One arginine on a helix of the target stands out at this site: two aspartates, a glutamine and a lysine of the starting binder all gather around it. The target is an HTH asnC-type domain-containing protein from Chloroflexota, and the binder is a 72-residue miniprotein with two helices joined by a loop.

Target sequence: MSKFDPLDQAIITYLNRDARIPSARIARDLGVAERTVNNRIKRLVETKVIQLIAVVNPASFGYTIAVEIYCELEVGHQDQAIEAIGNMPEVSYIALSTGDQDISLQAFFKDSEEMHAFISQKLHHVPGMRRTRTILIPQIIKDNYQWIPPDQAFERAEGVS

Starting binder: SKELRRYQRLARRYLREYRKAKRAYEKLKREGGDSDEIQEKYDRAKVMLWDFYKKQLKFLKREKEREKKQNQ

Computed backbone of the complex, before any changes:
Amino acid sequence: MSKFDPLDQAIITYLNRDARIPSARIARDLGVAERTVNNRIKRLVETKVIQLIAVVNPASFGYTIAVEIYCELEVGHQDQAIEAIGNMPEVSYIALSTGDQDISLQAFFKDSEEMHAFISQKLHHVPGMRRTRTILIPQIIKDNYQWIPPDQAFERAEGVS
Amino acid sequence: SKELRRYQRLARRYLREYRKAKRAYEKLKREGGDSDEIQEKYDRAKVMLWDFYKKQLKFLKREKEREKKQNQ
């Protein structure tokens, strides 16, 4: 059984759309007490189920070049590469990958010159970096912060299927 | 049908839990009291009943559509 119920689901959905929505508005919409909403939000944040943050639009600052970069590493260099890449301010996302690639990352740049310099002068000097493959991302349609758990992730009322 | 009877039994259960929580809340308020626990239980029971109601509407819509196809 899920530790989270439909009240948690509704609150999370509201906050995902607008993290600054007043708890009184959520309470009014749901027909529940504001303190119930406040207590739920507090618990969700404290237990790190949700994180209330600002998400920056890179394009607003002229960073209109978005890329996905897949990296192949020499055996034994994964931890060093993750630490090095994770500390690079150009990198907005880094993950371990399965399959033919060891690491996938996303980064933002103002132009192609910055992108080329980053790849050739920073990324390829990471210990153990063998090969990179760069894919331009013309547009991000949906980002990971927009993911909300599906209905079945919450404690649902019993019913027929 | 067996599924409809099962829904009716579940509906009675969720309604009973809602009524129980509501009565506890109303009793507390008549006595001039306040309790986060009782408020929470009442609010949760309301949302669980509403969640069940949404699921019942989806089930009934599917049953109506299935009966239409059987009669064609």

That arginine is the target's Arg35. The binder's loop and second helix meet it and its surroundings, while both binder helices reach the target's tail, from Glu155 to Val160. All structures and binding effects here are computed estimates that only experiments could confirm. Each candidate mutates the incumbent, the best binder so far, and is compared with it.

## Candidate 1: Lys41Ala

With the starting design as the baseline, Lys41Ala lowers predicted affinity. Lys41, on the second helix, has no persistent contact with the target, yet the alanine variant cannot be placed reliably. The contacts do not explain this, and the starting design stays.

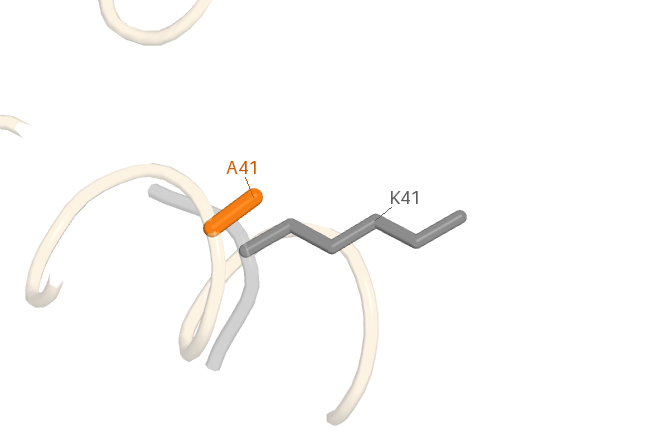
Lys41Ala, with no target residue near enough to draw; close-ups show old side chains in gray, new ones in orange and target residues in blue. Here and below, any dashes link polar atoms that lie close in one sampled model; some don't hold up in repeat predictions, and the text doesn't count them.

## Candidate 2: Leu28Glu and Glu40Asp

As a variant of the incumbent, Leu28Glu with Glu40Asp is a stronger predicted binder. Position 28, on the first helix, stays out of contact. On the second helix, the shorter Asp40 keeps the salt bridge to target Arg40. New hydrogen bonds join the backbone of binder Asp34 and Ser35 to target Arg35, and binder Asp36 to target Asn39. The shorter acid may let this region settle closer, though neither mutation is tested alone. Both carry forward.

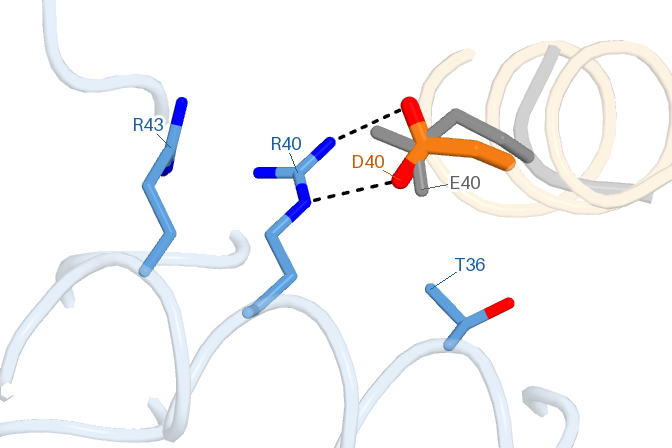
Glu40Asp beside target Thr36, Arg40 and Arg43.

## Candidate 3: Glu28Asp and Asp40Glu

Provided Glu28Asp and Asp40Glu are present, the binder's hold is expected to loosen. Position 28 still touches nothing, and Glu40 still pairs with target Arg40. However, binder Asp36 loses its hydrogen bond to target Asn39, and binder Arg44 now sits near the like charge of target Arg40. Side-chain length may matter even when the charge is kept. The incumbent stays.

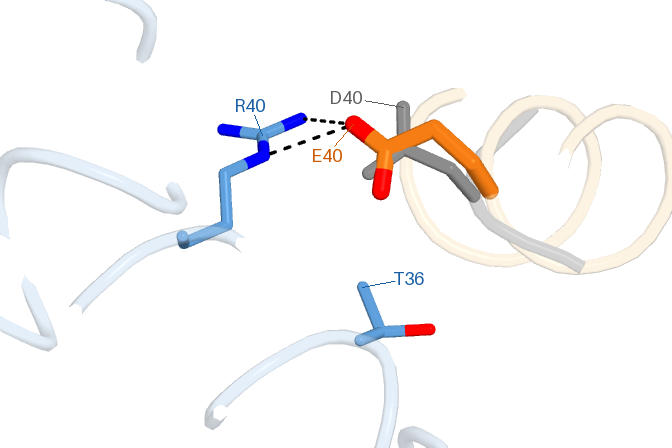
Asp40Glu beside target Thr36 and Arg40.

## Candidate 4: Tyr7Thr and Asp36Glu

For the Tyr7Thr and Asp36Glu variant, the modelled interface binds far worse. In the incumbent, Tyr7 rests against target Val160, while Asp36 pairs with target Arg35 and hydrogen-bonds to Asn39. The variant finds no dependable placement. A smaller residue at the tail or an overlong acid could be responsible, and both are dropped.

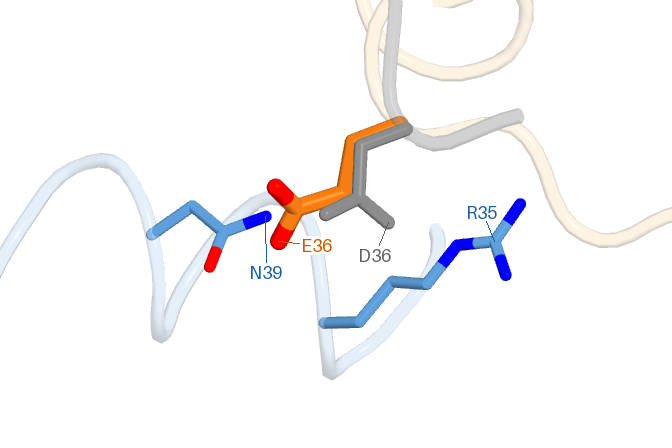
Asp36Glu overlaid on the incumbent's pose, with target Arg35 and Asn39.

## Candidate 5: Asp40Val and Met48Leu

Asp40Val with Met48Leu leaves the design a much weaker predicted binder, with no trustworthy pose. Valine cannot replace the salt bridge to target Arg40. Branched leucine may also fit less well where flexible Met48 lies against target Pro6, Glu155 and Ala157. Neither is kept.

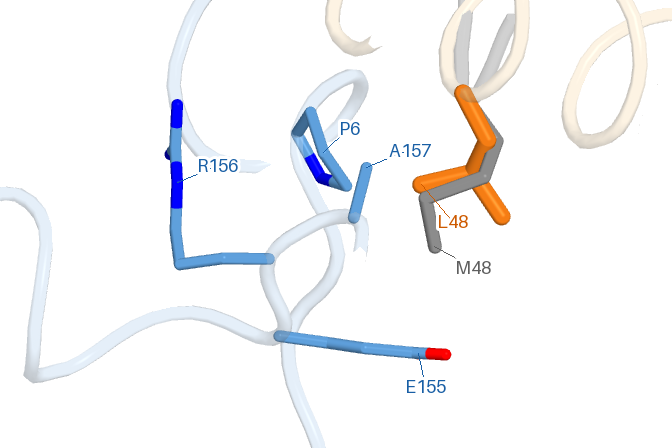
Met48Leu overlaid on the incumbent's pose, with target Pro6, Glu155, Arg156 and Ala157.

## Candidate 6: Arg44Pro and Asp51Ser

Against the incumbent, Arg44Pro with Asp51Ser sharply lowers predicted affinity, and the binding position becomes uncertain. Binder Arg44 had paired with target Asp5 and Glu155, and binder Asp51 with target Arg156 and the Ala157 backbone. Both charges disappear, and proline, lacking a backbone amide hydrogen, probably disturbs the second helix. The incumbent stays.

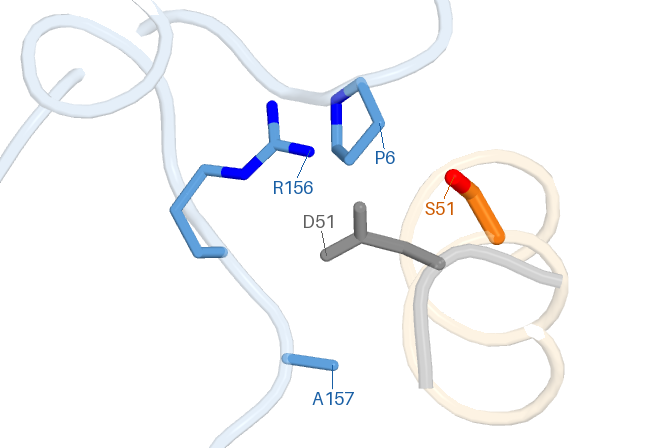
Asp51Ser overlaid on the incumbent's pose, with target Pro6, Arg156 and Ala157.

## Candidate 7: Trp50Gln

As a variant of the incumbent, Trp50Gln is a far weaker predicted binder. Trp50, on the second helix, has no lasting target contact. Gln50 touches target Pro6 and hydrogen-bonds to Gln9 and the Asp151 backbone, but the whole binder now sits differently. New contacts need not compensate for leaving the old arrangement, and this candidate is set aside.

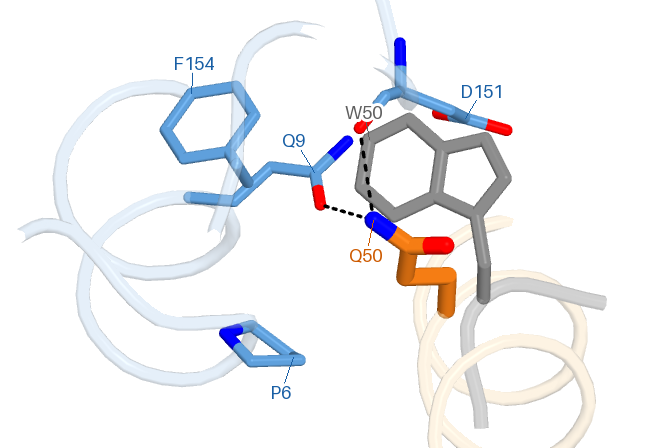
Trp50Gln with the old binder overlaid on the new pose, beside target Pro6, Gln9, Asp151 and Phe154.

## Candidate 8: Arg44Ile and Asp51Ser

With Arg44Ile and Asp51Ser present, the hold is expected to loosen. Ile44 leans on target Asp5 and Leu7 but forms no salt bridges, and Ser51 only grazes target Pro6. The binder shifts, and its Lys55 picks up target Glu155. The setback is smaller than in candidate 6, which differs only at position 44, plausibly because isoleucine is easier on a helix than proline. Neither mutation is kept.

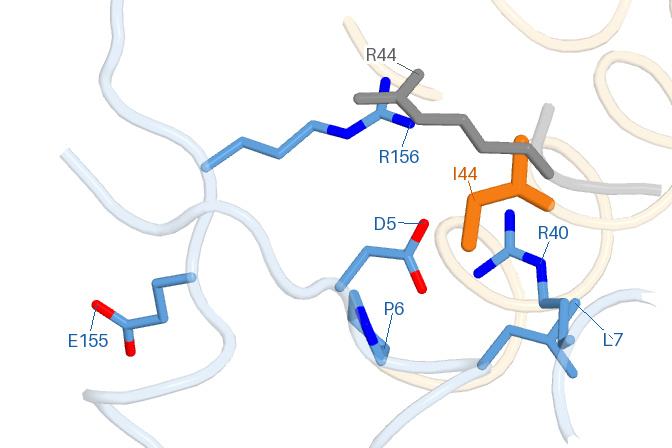
Arg44Ile among target Asp5, Pro6, Leu7, Arg40, Glu155 and Arg156.

## Candidate 9: Asp43Tyr and Met48Lys

For the Asp43Tyr and Met48Lys variant, the interface is predicted to bind far worse and has no reliable geometry. Binder Asp43 had nestled against target Val32 and hydrogen-bonded to Thr36 and the Ala33 backbone. Tyrosine is probably too bulky there, while Lys48 brings a charge to the packing site beside target Pro6. Both are dropped.

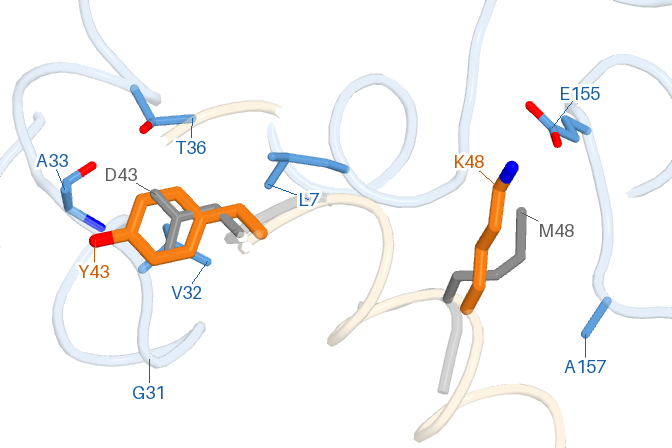
Asp43Tyr and Met48Lys overlaid on the incumbent's pose, with target residues including Leu7, Val32, Ala33, Thr36 and Ala157.

## Candidate 10: Leu10Tyr and Asp34Trp

Leu10Tyr with Asp34Trp leaves the design a weaker predicted binder. Tyr10 touches target Glu158 and Gly159, just as leucine does. In the binder's loop, Trp34 lies against target Arg35 but gives up the salt bridge and backbone hydrogen bond, and binder Arg6 also loses the tail. Packing may be a poor trade for charge pairing here. The incumbent stays.

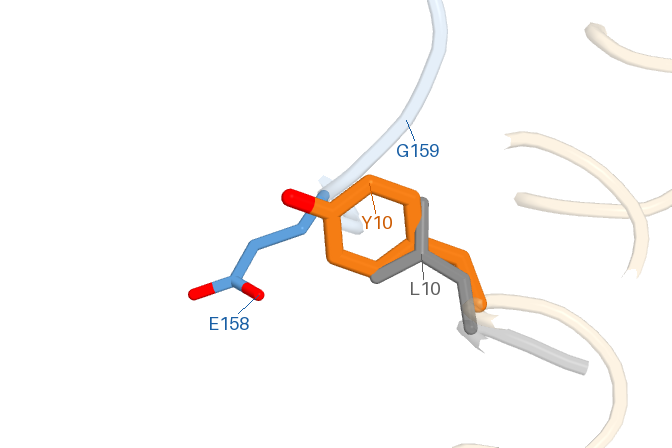
Leu10Tyr beside target Glu158 and Gly159.

## Candidate 11: Val47Arg and Phe52Trp

Relative to the incumbent, Val47Arg with Phe52Trp greatly lowers predicted affinity, leaving no credible pose. Binder Val47 had covered target Pro6 and Leu7, a nonpolar patch likely to suit a long, charged arginine poorly. Phe52 had only brushed target Ala157 and Glu158, and the larger ring's share of the loss is unknown. Neither is kept.

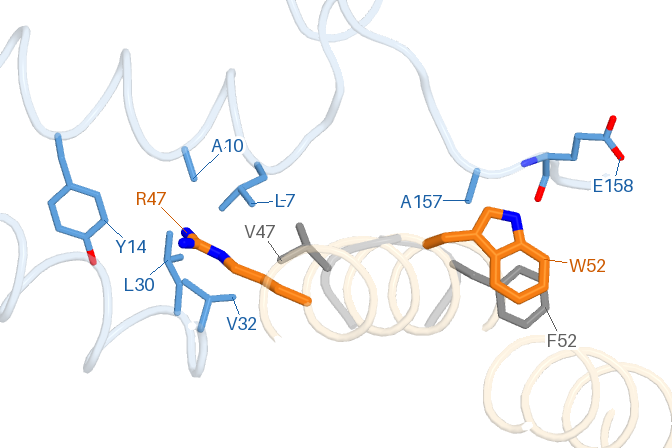
Val47Arg and Phe52Trp overlaid on the incumbent's pose, with target residues including Leu7, Leu30, Val32, Ala157 and Glu158.

## Candidate 12: Gln8Glu and Trp50Gln

As a variant of the incumbent, Gln8Glu with Trp50Gln is a stronger predicted binder. Gln50 now hydrogen-bonds to the backbone of target Leu30, a contact tryptophan lacked, although a few tail contacts fade. Position 8 touches the target neither before nor after, yet it is the only difference from candidate 7. The value of Gln50 therefore depends on its context, in a way the contacts do not explain. Both mutations carry forward.

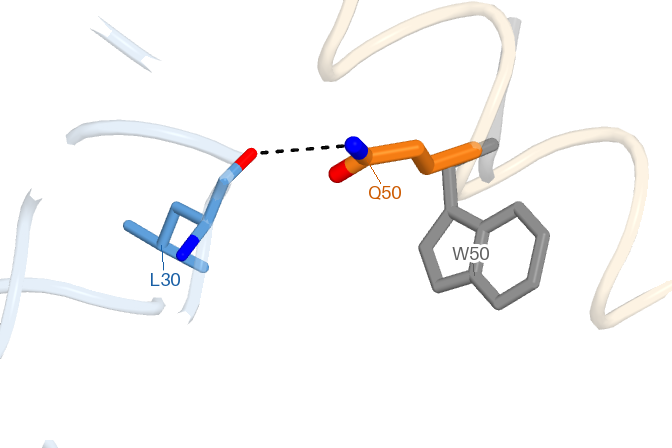
Trp50Gln beside target Leu30.

## Candidate 13: Tyr7Leu and Arg13Gln

Provided Tyr7Leu and Arg13Gln are present, the binder's grip is expected to stay about the same. Leu7 gives up tyrosine's contacts with target Gly159 and Val160, and Gln13 loses the salt bridge to target Glu158. Binder Tyr14 moves its hydrogen bond from the backbone of target Glu158 to that of Ala157. These first-helix contacts with the tail appear adaptable. The incumbent stays.

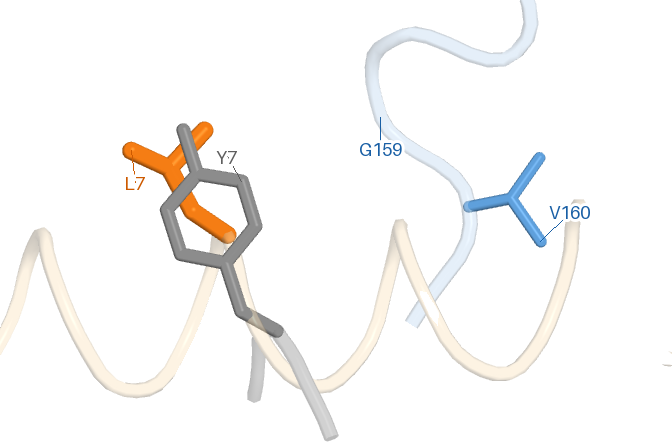
Tyr7Leu beside target Gly159 and Val160.

## Candidate 14: Leu57Lys

For the Leu57Lys variant, the modelled interface binds better. Neither residue at this second-helix position makes a lasting target contact, so the effect is presumably indirect. The tail contacts rearrange: binder Leu10 takes up target Val160 as Glu3 and Arg6 release it, Tyr14 hydrogen-bonds to the target's Ala157 backbone, and Lys55 pairs with target Asp151. Lys57 carries forward.

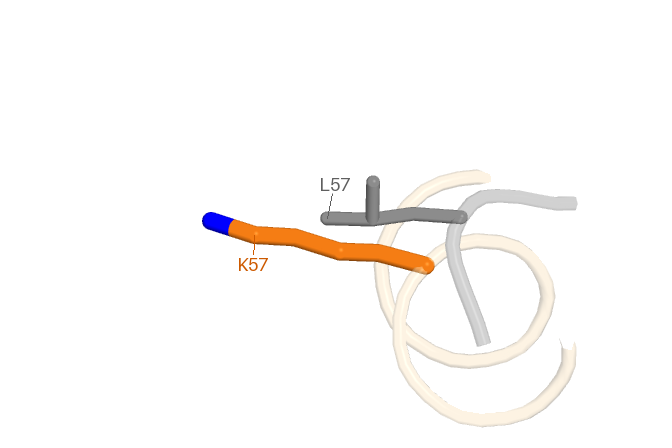
Leu57Lys, with no target residue near enough to draw.

## Candidate 15: Leu10Arg

Leu10Arg leaves the design a weaker predicted binder. Arginine trades leucine's nonpolar contact with target Val160 for a place against Glu158, without forming a salt bridge. The pairs between binder Asp51 and target Arg156, and binder Lys55 and target Asp151, also break. Leucine seems to seat the tail better, and it stays.

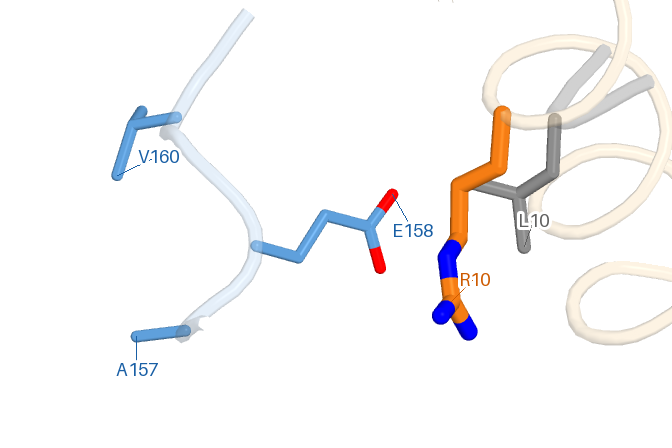
Leu10Arg beside target Ala157, Glu158 and Val160.

## Candidate 16: Leu10Tyr and Asp43Glu

With the incumbent as the baseline, Leu10Tyr with Asp43Glu sharply lowers predicted affinity. Tyr10 leaves target Val160 for Glu158 and Gly159. Glu43 keeps the hydrogen bond to the target's Ala33 backbone but loses the one to Thr36. This niche may be sized for aspartate, although the tyrosine could share the blame. Both are dropped.

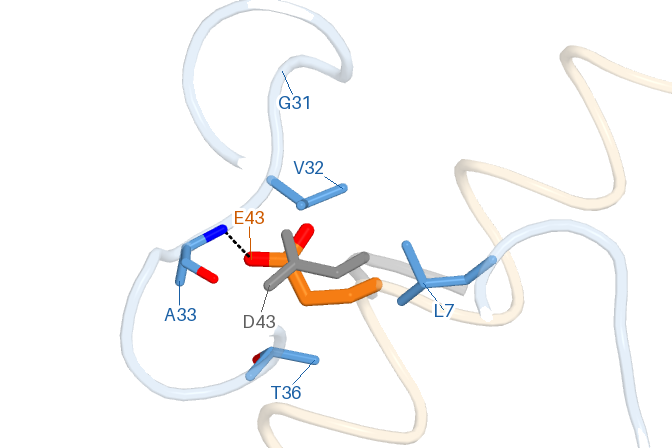
Asp43Glu among target Leu7, Gly31, Val32, Ala33 and Thr36.

## Candidate 17: Gln39Arg and Asp51Glu

As a variant of the incumbent, Gln39Arg with Asp51Glu is a far weaker predicted binder. Position 39 exchanges a hydrogen bond to target Arg35 for a like charge beside it, which probably repels. Glu51 loses the salt bridge to target Arg156 despite remaining acidic, and binder Lys55 loses target Asp151. The incumbent stays.

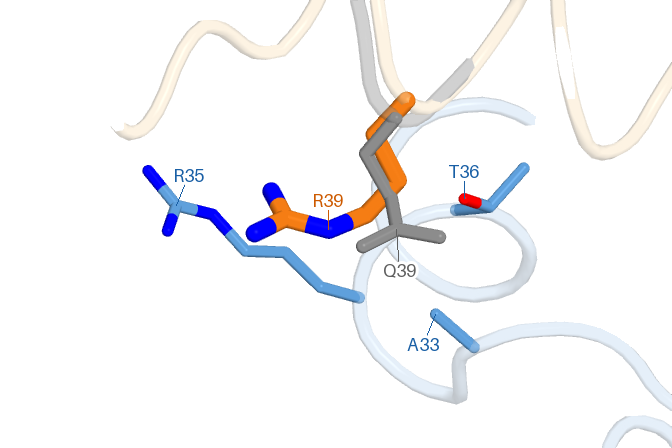
Gln39Arg beside target Ala33, Arg35 and Thr36.

## Candidate 18: Asp40Gln and Phe52Val

With Asp40Gln and Phe52Val present, the hold is expected to loosen. Neutral Gln40 only skims target Thr36 and Arg40, forfeiting the salt bridge, and the smaller Val52 no longer reaches target Val160. Binder Asp36 and Asp51 also lose their links to target Asn39 and Arg156. Either mutation could contribute, and neither is kept.

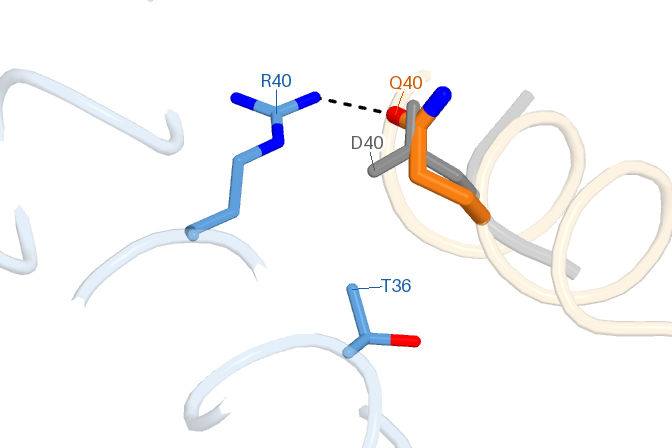
Asp40Gln beside target Thr36 and Arg40.

## What this target wants

The best design overall is candidate 14, carrying Gln8Glu, Leu28Glu, Glu40Asp, Trp50Gln and Leu57Lys. It is predicted to bind far better than the starting design, with a confidently modelled interface.

Final binder: SKELRRYERLARRYLREYRKAKRAYEKEKREGGDSDEIQDKYDRAKVMLQDFYKKQKKFLKREKEREKKQNQ

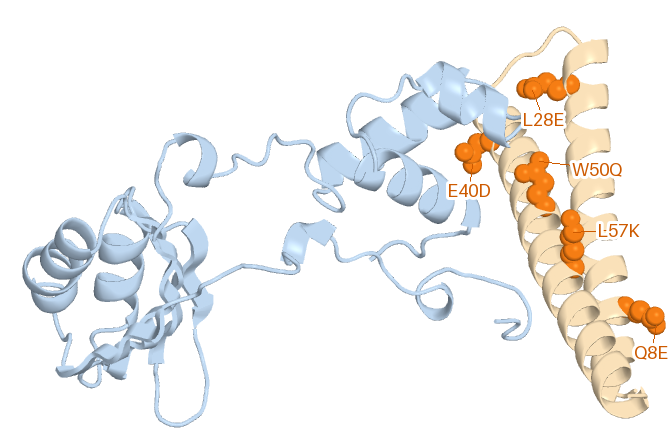
The final complex, with the target in pale blue, the binder in pale orange and side chains that differ from the start as orange spheres.

The predictions favor short acids at the target's arginines: binder Asp34 and Asp36 at Arg35, Asp40 at Arg40, and Asp51 at Arg156. Binder Asp43 fits against target Thr36 and the Ala33 backbone, while Gln39 offers Arg35 a neutral hydrogen-bonding partner. In the other direction, binder Arg44 and Lys55 pair with target Asp5 and Asp151. Most of these positions were changed only in double mutants, so their individual weights are uncertain.

Nonpolar side chains complete the modelled interface, with binder Val47 and Met48 over the target's Pro6 region, and Leu10 and Phe52 on target Val160. Gln50 is favored in company with Glu8, and lysine is preferred to leucine at position 57, although positions 8 and 57 make no persistent target contact.

The predictions argue against lengthening or neutralizing the interface aspartates, adding positive charge beside target Arg35, charging the nonpolar contacts, or putting proline in the second helix.